# Design review: an antibody Fv against archaeal SepF

The target is the cell division protein SepF from Archaea, which helps anchor the division machinery to the membrane. Every structure and outcome here is computed; nothing was measured, so whether any of these designs binds is unknown.

Target sequence: MDLDLSDYEEVVENEPAEMYIRIAELNNLNDIPDLKKEIYNGNMLLVDISLIKQDKFNLDRAIKELKQVVEDTHGDIAGIGEDQIILAPMGVRINRSKIIGAKK

The starting design was an antibody Fv with a heavy chain (HC) and a light chain (LC). Residues are numbered sequentially along each chain, not by an antibody scheme.

Starting design: VH: QVQLVQSGAEVKKPGASVKVSCKASGYTFRFYFMHWVRQAPGQGLEWMGWINIKNGLTNYTQMFQGRVTMTRDTSISTAYMEVSRLRSDDTAVYYCARSRMYNYHGTIFDVWGKGTTVTVSS VL: QSALTQPPSASGSPGQSVTISCTGTSSDVGRRSYVSWYQQHPGKAPKLMIYEDSKRPSGVPDRFSGSKSGNTASLTVSGLQAEDEADYYCSSDADGIDVVFGGGTKLTVL

Modelled complex:
Amino acid sequence: MDLDLSDYEEVVENEPAEMYIRIAELNNLNDIPDLKKEIYNGNMLLVDISLIKQDKFNLDRAIKELKQVVEDTHGDIAGIGEDQIILAPMGVRINRSKIIGAKK
Amino acid sequence: QVQLVQSGAEVKKPGASVKVSCKASGYTFRFYFMHWVRQAPGQGLEWMGWINIKNGLTNYTQMFQGRVTMTRDTSISTAYMEVSRLRSDDTAVYYCARSRMYNYHGTIFDVWGKGTTVTVSS
Amino acid sequence: QSALTQPPSASGSPGQSVTISCTGTSSDVGRRSYVSWYQQHPGKAPKLMIYEDSKRPSGVPDRFSGSKSGNTASLTVSGLQAEDEADYYCSSDADGIDVVFGGGTKLTVL
Repeated sequence: MDLDLSDYEEVVENEPAEMYIRIAELNNLNDIPDLKKEIYNGNMLLVDISLIKQDKFNLDRAIKELKQVVEDTHGDIAGIGEDQIILAPMGVRINRSKIIGAKK
Repeated sequence: QVQLVQSGAEVKKPGASVKVSCKASGYTFRFYFMHWVRQAPGQGLEWMGWINIKNGLTNYTQMFQGRVTMTRDTSISTAYMEVSRLRSDDTAVYYCARSRMYNYHGTIFDVWGKGTTVTVSS
Repeated sequence: QSALTQPPSASGSPGQSVTISCTGTSSDVGRRSYVSWYQQHPGKAPKLMIYEDSKRPSGVPDRFSGSKSGNTASLTVSGLQAEDEADYYCSSDADGIDVVFGGGTKLTVL
């Protein structure tokens, strides 16, 4: 893949968007407040959980806290594949049906 | 030029409600939170909460939960803050202050209204 | 929700430097949160002096500087002038999205 997320950052910095998709790696529970702030700001999140998955206790706590954030904000949360989750702010719903791919 | 113009001073009796307005101009209203901060006579600044102008989501401190309502009308670029069941210790200057969403680190109050004095006395 | 700790007062003579501290916790100042500083003259609204720990908005003289180490942020006013006499407040995010102010410091210019 020849598309790098950093290549687009400078193009959009001068024109604020209505919403951003923010990218994060969740390493420990101290990361949760930063993720929460993004949802309250009205942004979507794509969060890589591969590193925290090795710590099942903290993973479960993190998921519980993120579920509470989306309940409080009337947003949404869903898993994508094995190692990623997506969070949506108020007013955005995640359709769990794939438009292309096998039904599960 | 960016400014926040607040409604005039209010005198209320205990048990009443007060609604303060904050009209924004000179910027894109929906890209900001509006915060409300009060200051009792001789006291420091006390943050009350915010409203996300874009979607109307609110967040209040526990002290004001159930007594404060923050709203906005984007068609006239105006935010509102209402405190119900007023007590004498709600006597304060109430400020609106904006903070920018998106691409900012931390909460930054770069523009403030001039304040609305609310006096609660029997 | 706890306030950030500031000394209630500070003073200096014209031309000197004064440093005002703002101490919080690992959940606010010491977390990846950023600290802002506000100046308030009597009867006026607060004015932003420092944001993101150490940055100055346009129009704020460079004699105002900010720093942060651990759970403590500092505002330094160098070259003290009479008009610097005011109340000074720090602020930080608390546990993500709430805002907390310090108790305020009354700066007196002798």

The modelled site ran along the target's helical stretch from N30 to N41, with P16, E18, G42, D72, T73 and M90 around it. It mixed acidic residues (E18, D31, D34, E38) with basic ones (K36, K37) and had Y40 near its middle.

The heavy chain covered Y40 with W50 and L57 from CDR-H2, while R30 in CDR-H1 formed a salt bridge with E18. Y102 in CDR-H3 packed against the target's Y20. On the light chain, R31 and R32 in CDR-L1 paired with the target's acids, D93 in CDR-L3 paired with K37, and I97 lay against K36, K37 and Y40. Each round below was compared with the incumbent, the best design so far.

## Round 1: HC N52R + HC T107K

These mutations in CDR-H2 and CDR-H3 were predicted to leave binding level with the incumbent, which stayed. N52 had hydrogen-bonded to the backbone of Y40; R52 bonded to the backbone of N41 instead and packed on N41 and G42. K107 gained a hydrogen bond to N41, where T107 had made little contact. The pose shifted, so old contacts were probably traded for new ones.

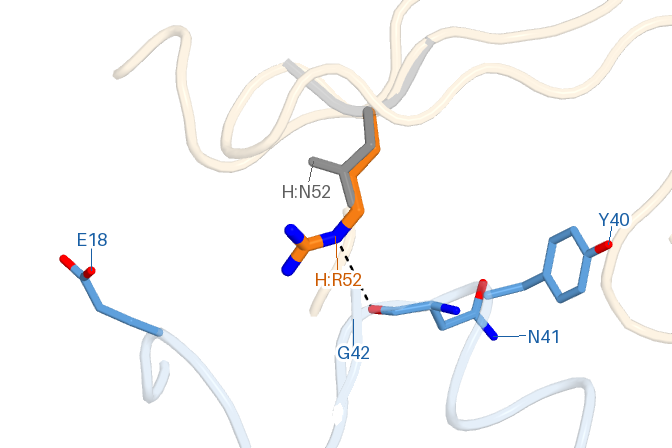
HC N52R near E18, Y40, N41 and G42 of the target; the old side chain is gray, the new one orange and the target's residues blue. Dashes in these pictures mark polar contacts in a single prediction; some don't hold up in repeat predictions, and the text doesn't count them.

## Round 2: HC F31Y + HC Y102R + LC R31I

This trio scored below the incumbent and was dropped. F31 had packed on P16 and E18, and Y102 on Y20. LC R31 had touched N30 and P33 and formed a salt bridge with D34, which an uncharged isoleucine cannot do. None of the new side chains was placed reliably, so the drop cannot be assigned to any one of them.

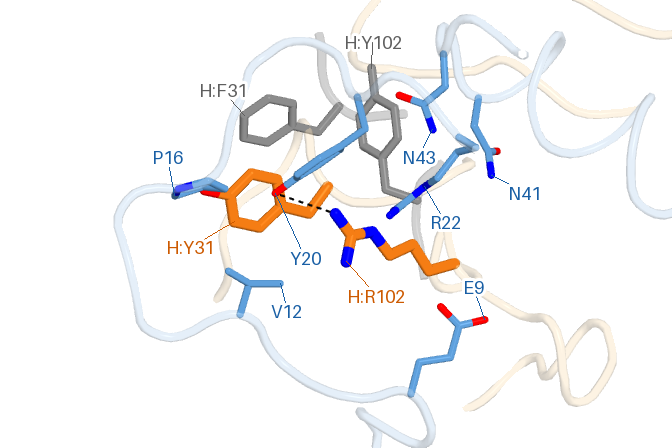
HC Y102R and HC F31Y beside target residues including P16, Y20 and R22.

## Round 3: HC R30Q + HC F33D + HC L57F

Together, these changes were predicted to diminish binding, and the incumbent stayed. R30 had paired with E18, F33 had packed on N41, and L57 had covered Y40, T73 and M90. The model gave no dependable position for the replacements. One plausible cost is that neutral glutamine cannot keep the salt bridge to E18, but the three effects were not separated.

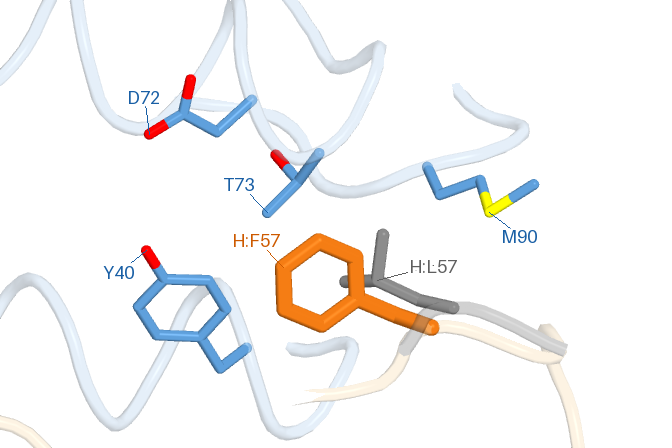
HC L57F near Y40, D72, T73 and M90 of the target.

## Round 4: HC K54T + HC L57A + HC Y102S

Predicted binding fell far below the incumbent's, and none of the three was kept. K54 had hydrogen-bonded to the backbone of E18, L57 had packed on Y40, T73 and M90, and Y102 had packed on Y20. All three replacements were smaller, which probably left less surface in contact, although their modelled positions were too uncertain to show it.

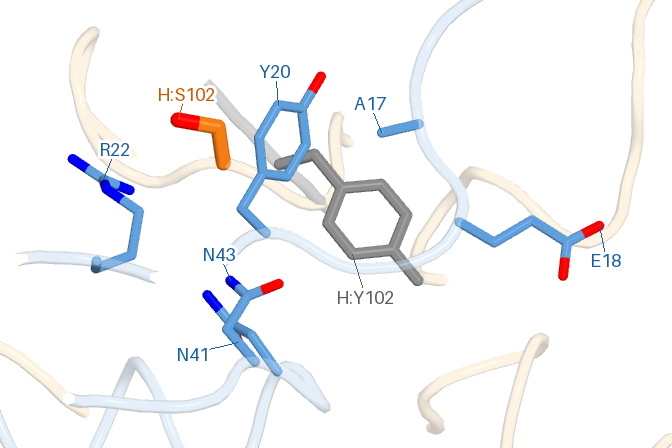
HC Y102S near target residues including E18, Y20, R22 and N41.

## Round 5: HC Y102M

This single mutation was predicted to boost binding and became part of the incumbent. In CDR-H3, Y102 had packed on Y20. M102 packed on K37 and Y40 instead, and its own backbone hydrogen-bonded to N41. The pose shifted and the neighboring M101 came to rest on N41. Methionine's nonpolar side chain probably suited the face of Y40.

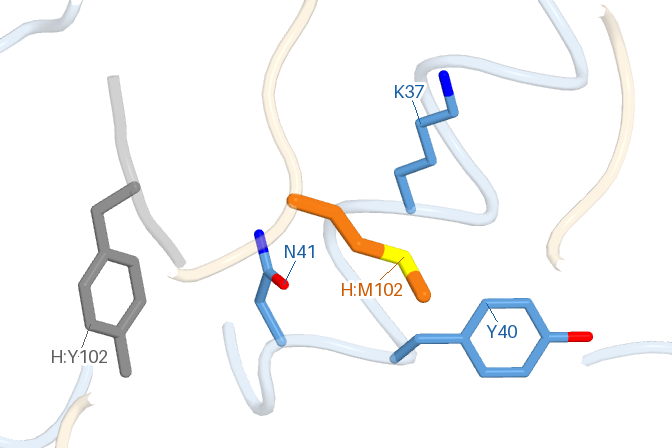
HC Y102M near K37, Y40 and N41 of the target.

## Round 6: HC N55E + HC L57F

The pair scored below the incumbent and was not carried forward. In CDR-H2, N55 had made only slight contact, while E55 packed on G42. F57 kept L57's contacts with Y40, T73 and M90. Elsewhere, LC R31 and LC R32 gained salt bridges with D34 and D31, but HC K54 lost its hydrogen bond to the backbone of N41. These contacts do not clearly explain the decline.

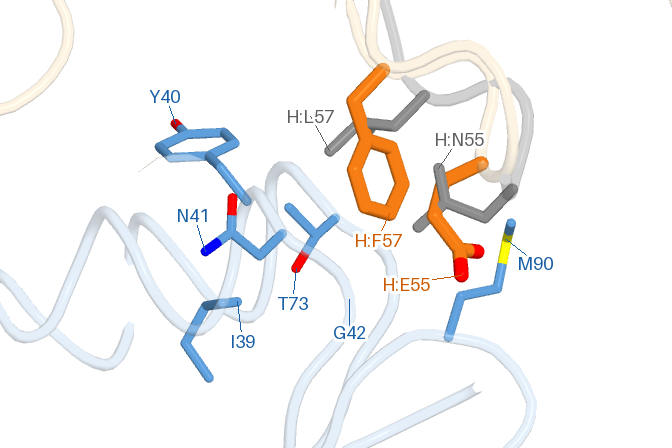
HC L57F and HC N55E near target residues including Y40, G42, T73 and M90.

## Round 7: HC W50F + LC R31Y + LC D53V

Predicted binding rose above the incumbent's, and all three mutations were carried forward. F50 kept the packing on Y40 that W50 had provided. LC R31 had lost its steady contacts by this stage, whereas Y31 packed on N30. Position 53 in CDR-L2 touched nothing before or after. With the shifted pose, LC D93 regained its salt bridge with K37 and LC I97 packed on K37 again. The gain belongs to the set, not to any one member.

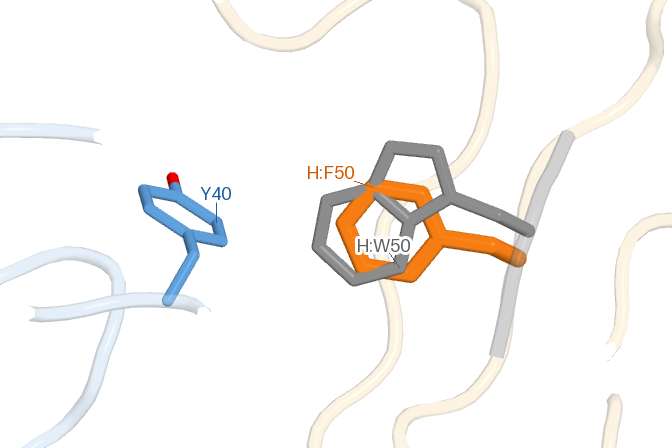
HC W50F facing Y40 of the target.

## Round 8: LC D93E + LC I97V

This CDR-L3 pair also scored above the incumbent, and both mutations were kept. E93 preserved the salt bridge with K37, and V97 still packed on K36, K37 and Y40. After a shift in pose, HC Y104 packed on K37 while HC F33 lost its packing on N41. Keeping both the charge and the nonpolar character probably helped, though the contacts do not show which mutation mattered more.

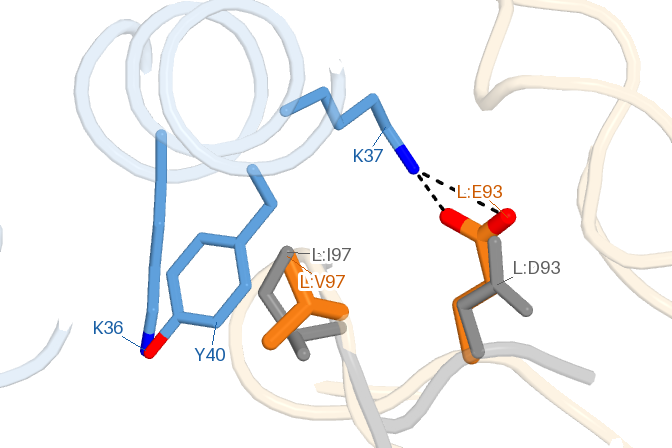
LC I97V and LC D93E near K36, K37 and Y40 of the target.

## Round 9: LC E93D + LC V97Q

Here the prediction was weaker binding, so E93 and V97 stayed. D93 held the salt bridge with K37. Q97 hydrogen-bonded to K36 and packed on Y40 but gave up the packing on K37. HC Y104 also lost its packing on K37, and LC G96 its backbone hydrogen bond there. Polar glutamine was probably a poorer fit than valine for this packing position.

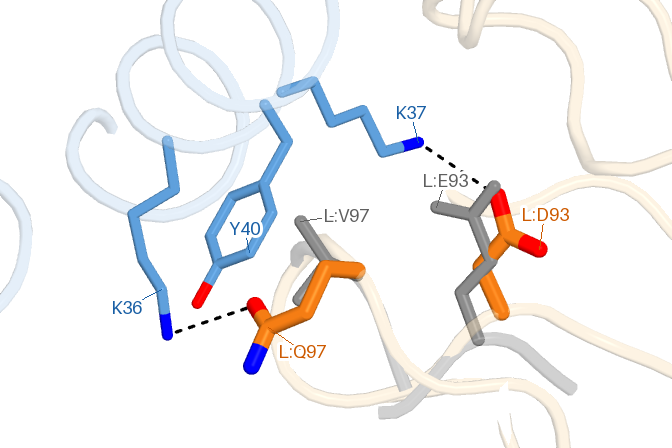
LC V97Q and LC E93D near K36, K37 and Y40 of the target.

## Round 10: HC F33Y + LC Y34R

The two mutations brought no real change in predicted binding, and the incumbent stayed. F33 had barely met the target; Y33 packed on N41 and hydrogen-bonded there and to the backbone of Y40. LC Y34 had packed on K37, while R34 formed a salt bridge with the target's D34 but sat close to the like charge of K37. HC M102 lost its contacts, which may have offset the gains.

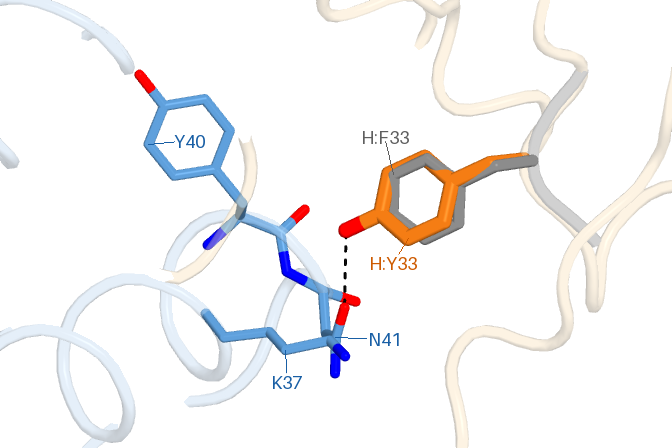
HC F33Y near K37, Y40 and N41 of the target.

## Round 11: HC F33L

Predicted binding was again about equal to the incumbent's, and F33 stayed. This CDR-H1 position had offered only light contact with Y40 and N41, and L33 made no steady contact at all. M101 also lost its packing on N41. With so little contact at stake, the side chain here probably mattered little.

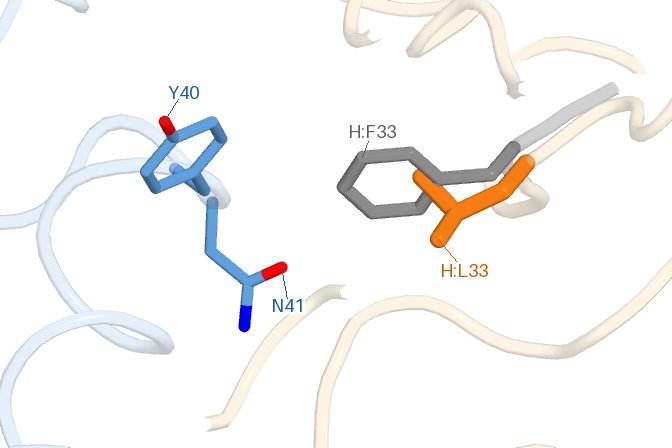
HC F33L near Y40 and N41 of the target.

## Round 12: HC L57P + LC Y31W

This combination was predicted to diminish binding and was set aside. P57 kept T73 and M90 but lost Y40. LC Y31 had hydrogen-bonded to the backbone of N30 and packed on P33; W31 only packed on N30. Contacts to K37 from HC Y104 and LC G96 disappeared as well. The lost contacts fit the decline, but the two mutations cannot be separated.

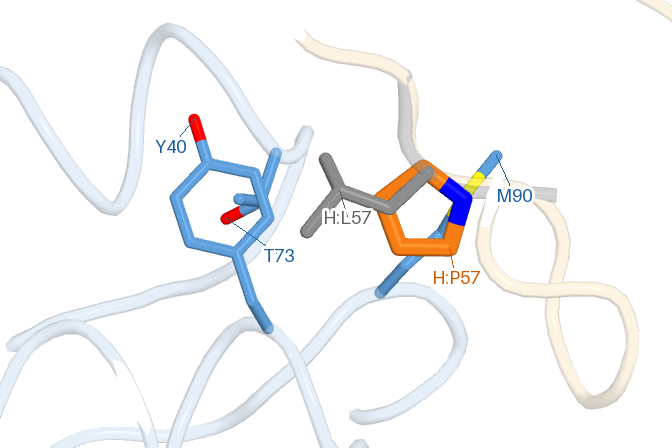
HC L57P near Y40, T73 and M90 of the target.

## Round 13: HC N55Y + HC L57F + HC Y104A

The trio scored far below the incumbent, and nothing was retained. Y55 packed on G42 and M90, while F57 kept Y40 and T73 but not M90. Y104 had packed on D34 and K37 and hydrogen-bonded to E38; A104 reached none of them, probably because it is so small. HC F33 and HC K54 gained contacts elsewhere that evidently did not make up the difference.

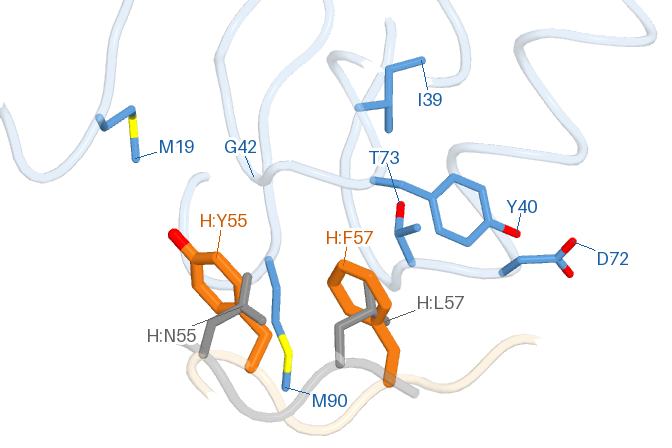
HC L57F and HC N55Y near target residues including Y40, G42, T73 and M90.

## Round 14: LC Y31M

Swapping this CDR-L1 residue left predicted binding essentially unchanged, and Y31 stayed. M31 made no steady contact, giving up the hydrogen bond to the backbone of N30 and the packing on P33. LC R32 packed on N30 in the shifted pose, which may have compensated.

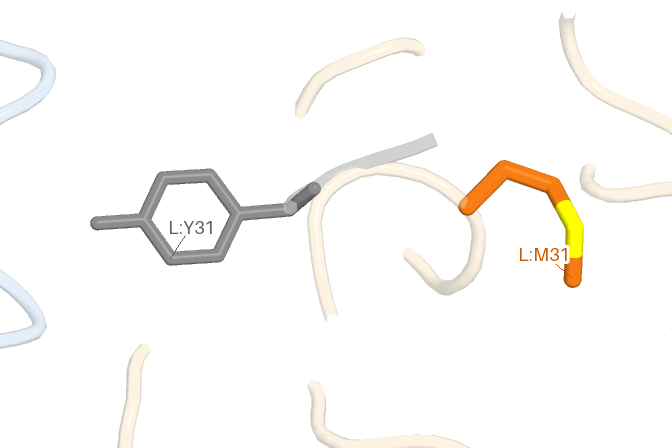
LC Y31M, with no target residue close enough to be drawn.

## Round 15: HC Y104D

No meaningful difference in predicted binding appeared, so Y104 stayed. D104 lost the contacts with D34, K37 and E38 but formed a salt bridge with the target's R22. HC F33 gained packing on Y40 and N41, while M102 lost its contacts. The new charge pairing may have balanced the losses.

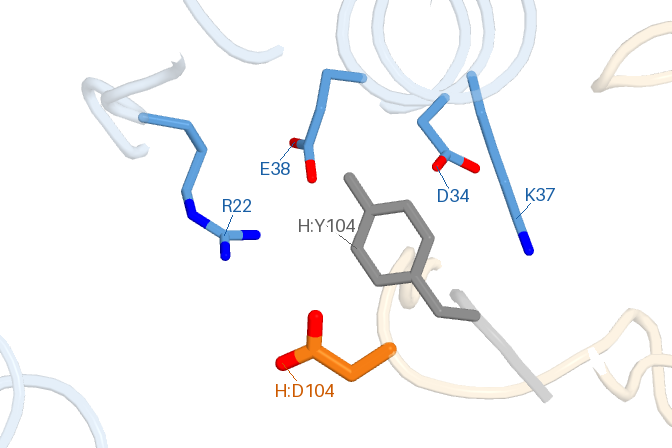
HC Y104D near R22, D34, K37 and E38 of the target.

## Round 16: LC R32Y + LC G96Q

Predicted binding dropped below the incumbent's, and both mutations were rejected. R32 had formed salt bridges with D31 and D34, while Y32 made no steady contact. G96 had used its backbone to hydrogen-bond to K37; Q96 packed on P33 instead. HC Y104 and LC V97 also lost their packing on K37. Weaker engagement of K37 may have contributed.

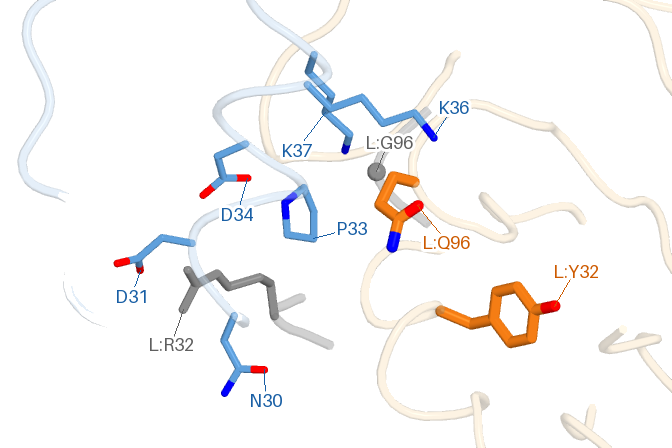
LC G96Q and LC R32Y near target residues including D31, P33, D34 and K37.

## Round 17: HC N59H + HC N103D

This pair was predicted to bind about as well as the incumbent, which stayed. H59 kept N59's packing on Y40. At position 103 in CDR-H3, contact with K37 had been slight, and D103 added a backbone hydrogen bond to it. That extra bond made no visible difference to the prediction.

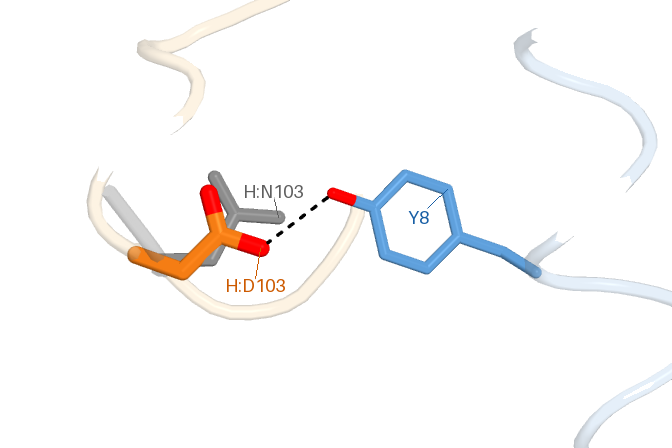
HC N103D near Y8 of the target.

## Round 18: LC R32G

Removing this side chain left predicted binding on a par with the incumbent, and R32 stayed. G32 could not form the salt bridges with D31 and D34, and LC Y31 lost its hydrogen bond to the backbone of N30. The arginine's charge pairs probably added little overall, so their loss alone is a weak explanation for round 16.

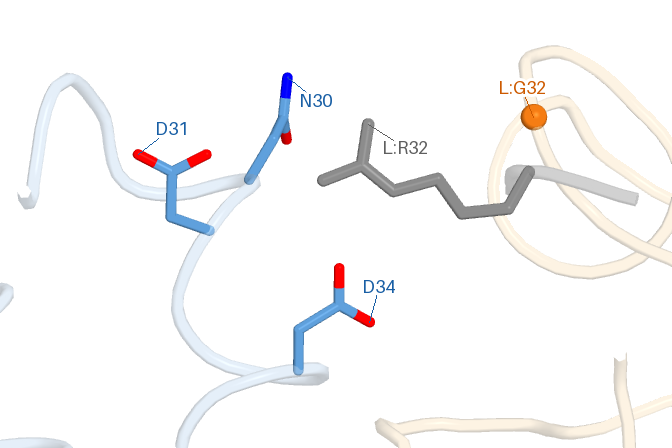
LC R32G near N30, D31 and D34 of the target.

## The final design

The best design overall was the incumbent set in round 8. It carried HC W50F and Y102M with LC R31Y, D53V, D93E and I97V, and was predicted to bind far better than the start.

Final design: VH: QVQLVQSGAEVKKPGASVKVSCKASGYTFRFYFMHWVRQAPGQGLEWMGFINIKNGLTNYTQMFQGRVTMTRDTSISTAYMEVSRLRSDDTAVYYCARSRMMNYHGTIFDVWGKGTTVTVSS VL: QSALTQPPSASGSPGQSVTISCTGTSSDVGYRSYVSWYQQHPGKAPKLMIYEVSKRPSGVPDRFSGSKSGNTASLTVSGLQAEDEADYYCSSEADGVDVVFGGGTKLTVL

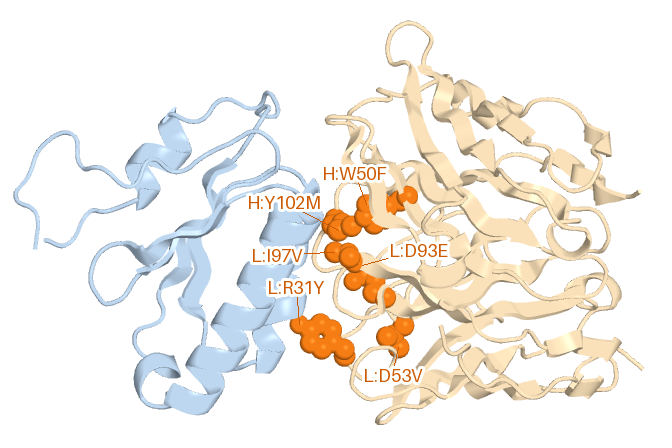
The whole final complex, with the target pale blue, the binder pale orange and the side chains that differ from the start shown as orange spheres.

## What this target wants from a binder

The predictions favor a nonpolar center over Y40 and K37, with charges matched around it. HC M102 has the clearest support, since it gained on its own; arginine and serine there appeared only in losing groups. Leucine is the safest choice at HC 57: phenylalanine, alanine and proline all sat in losing combinations, though none was tested alone. An aromatic residue at HC 50 kept the contact with Y40.

On the light chain, the predictions favor an acid at 93 to pair with K37 and a small nonpolar residue at 97, with glutamine at 97 best avoided. Keeping G96 is prudent, as its only replacement came in a losing pair. HC R30 and K54 suit the area around E18, and their uncharged replacements also appeared only in losing groups.

Other positions look more forgiving. HC 33 accepted leucine, HC 104 aspartate, LC 31 methionine and LC 32 glycine, each alone and without a clear change. That tolerance has limits: aspartate at HC 33, alanine at HC 104, and isoleucine or tryptophan at LC 31 all belonged to losing sets. More contacts did not reliably mean a better prediction, so a new salt bridge or hydrogen bond should be weighed against what the shifted pose gives up.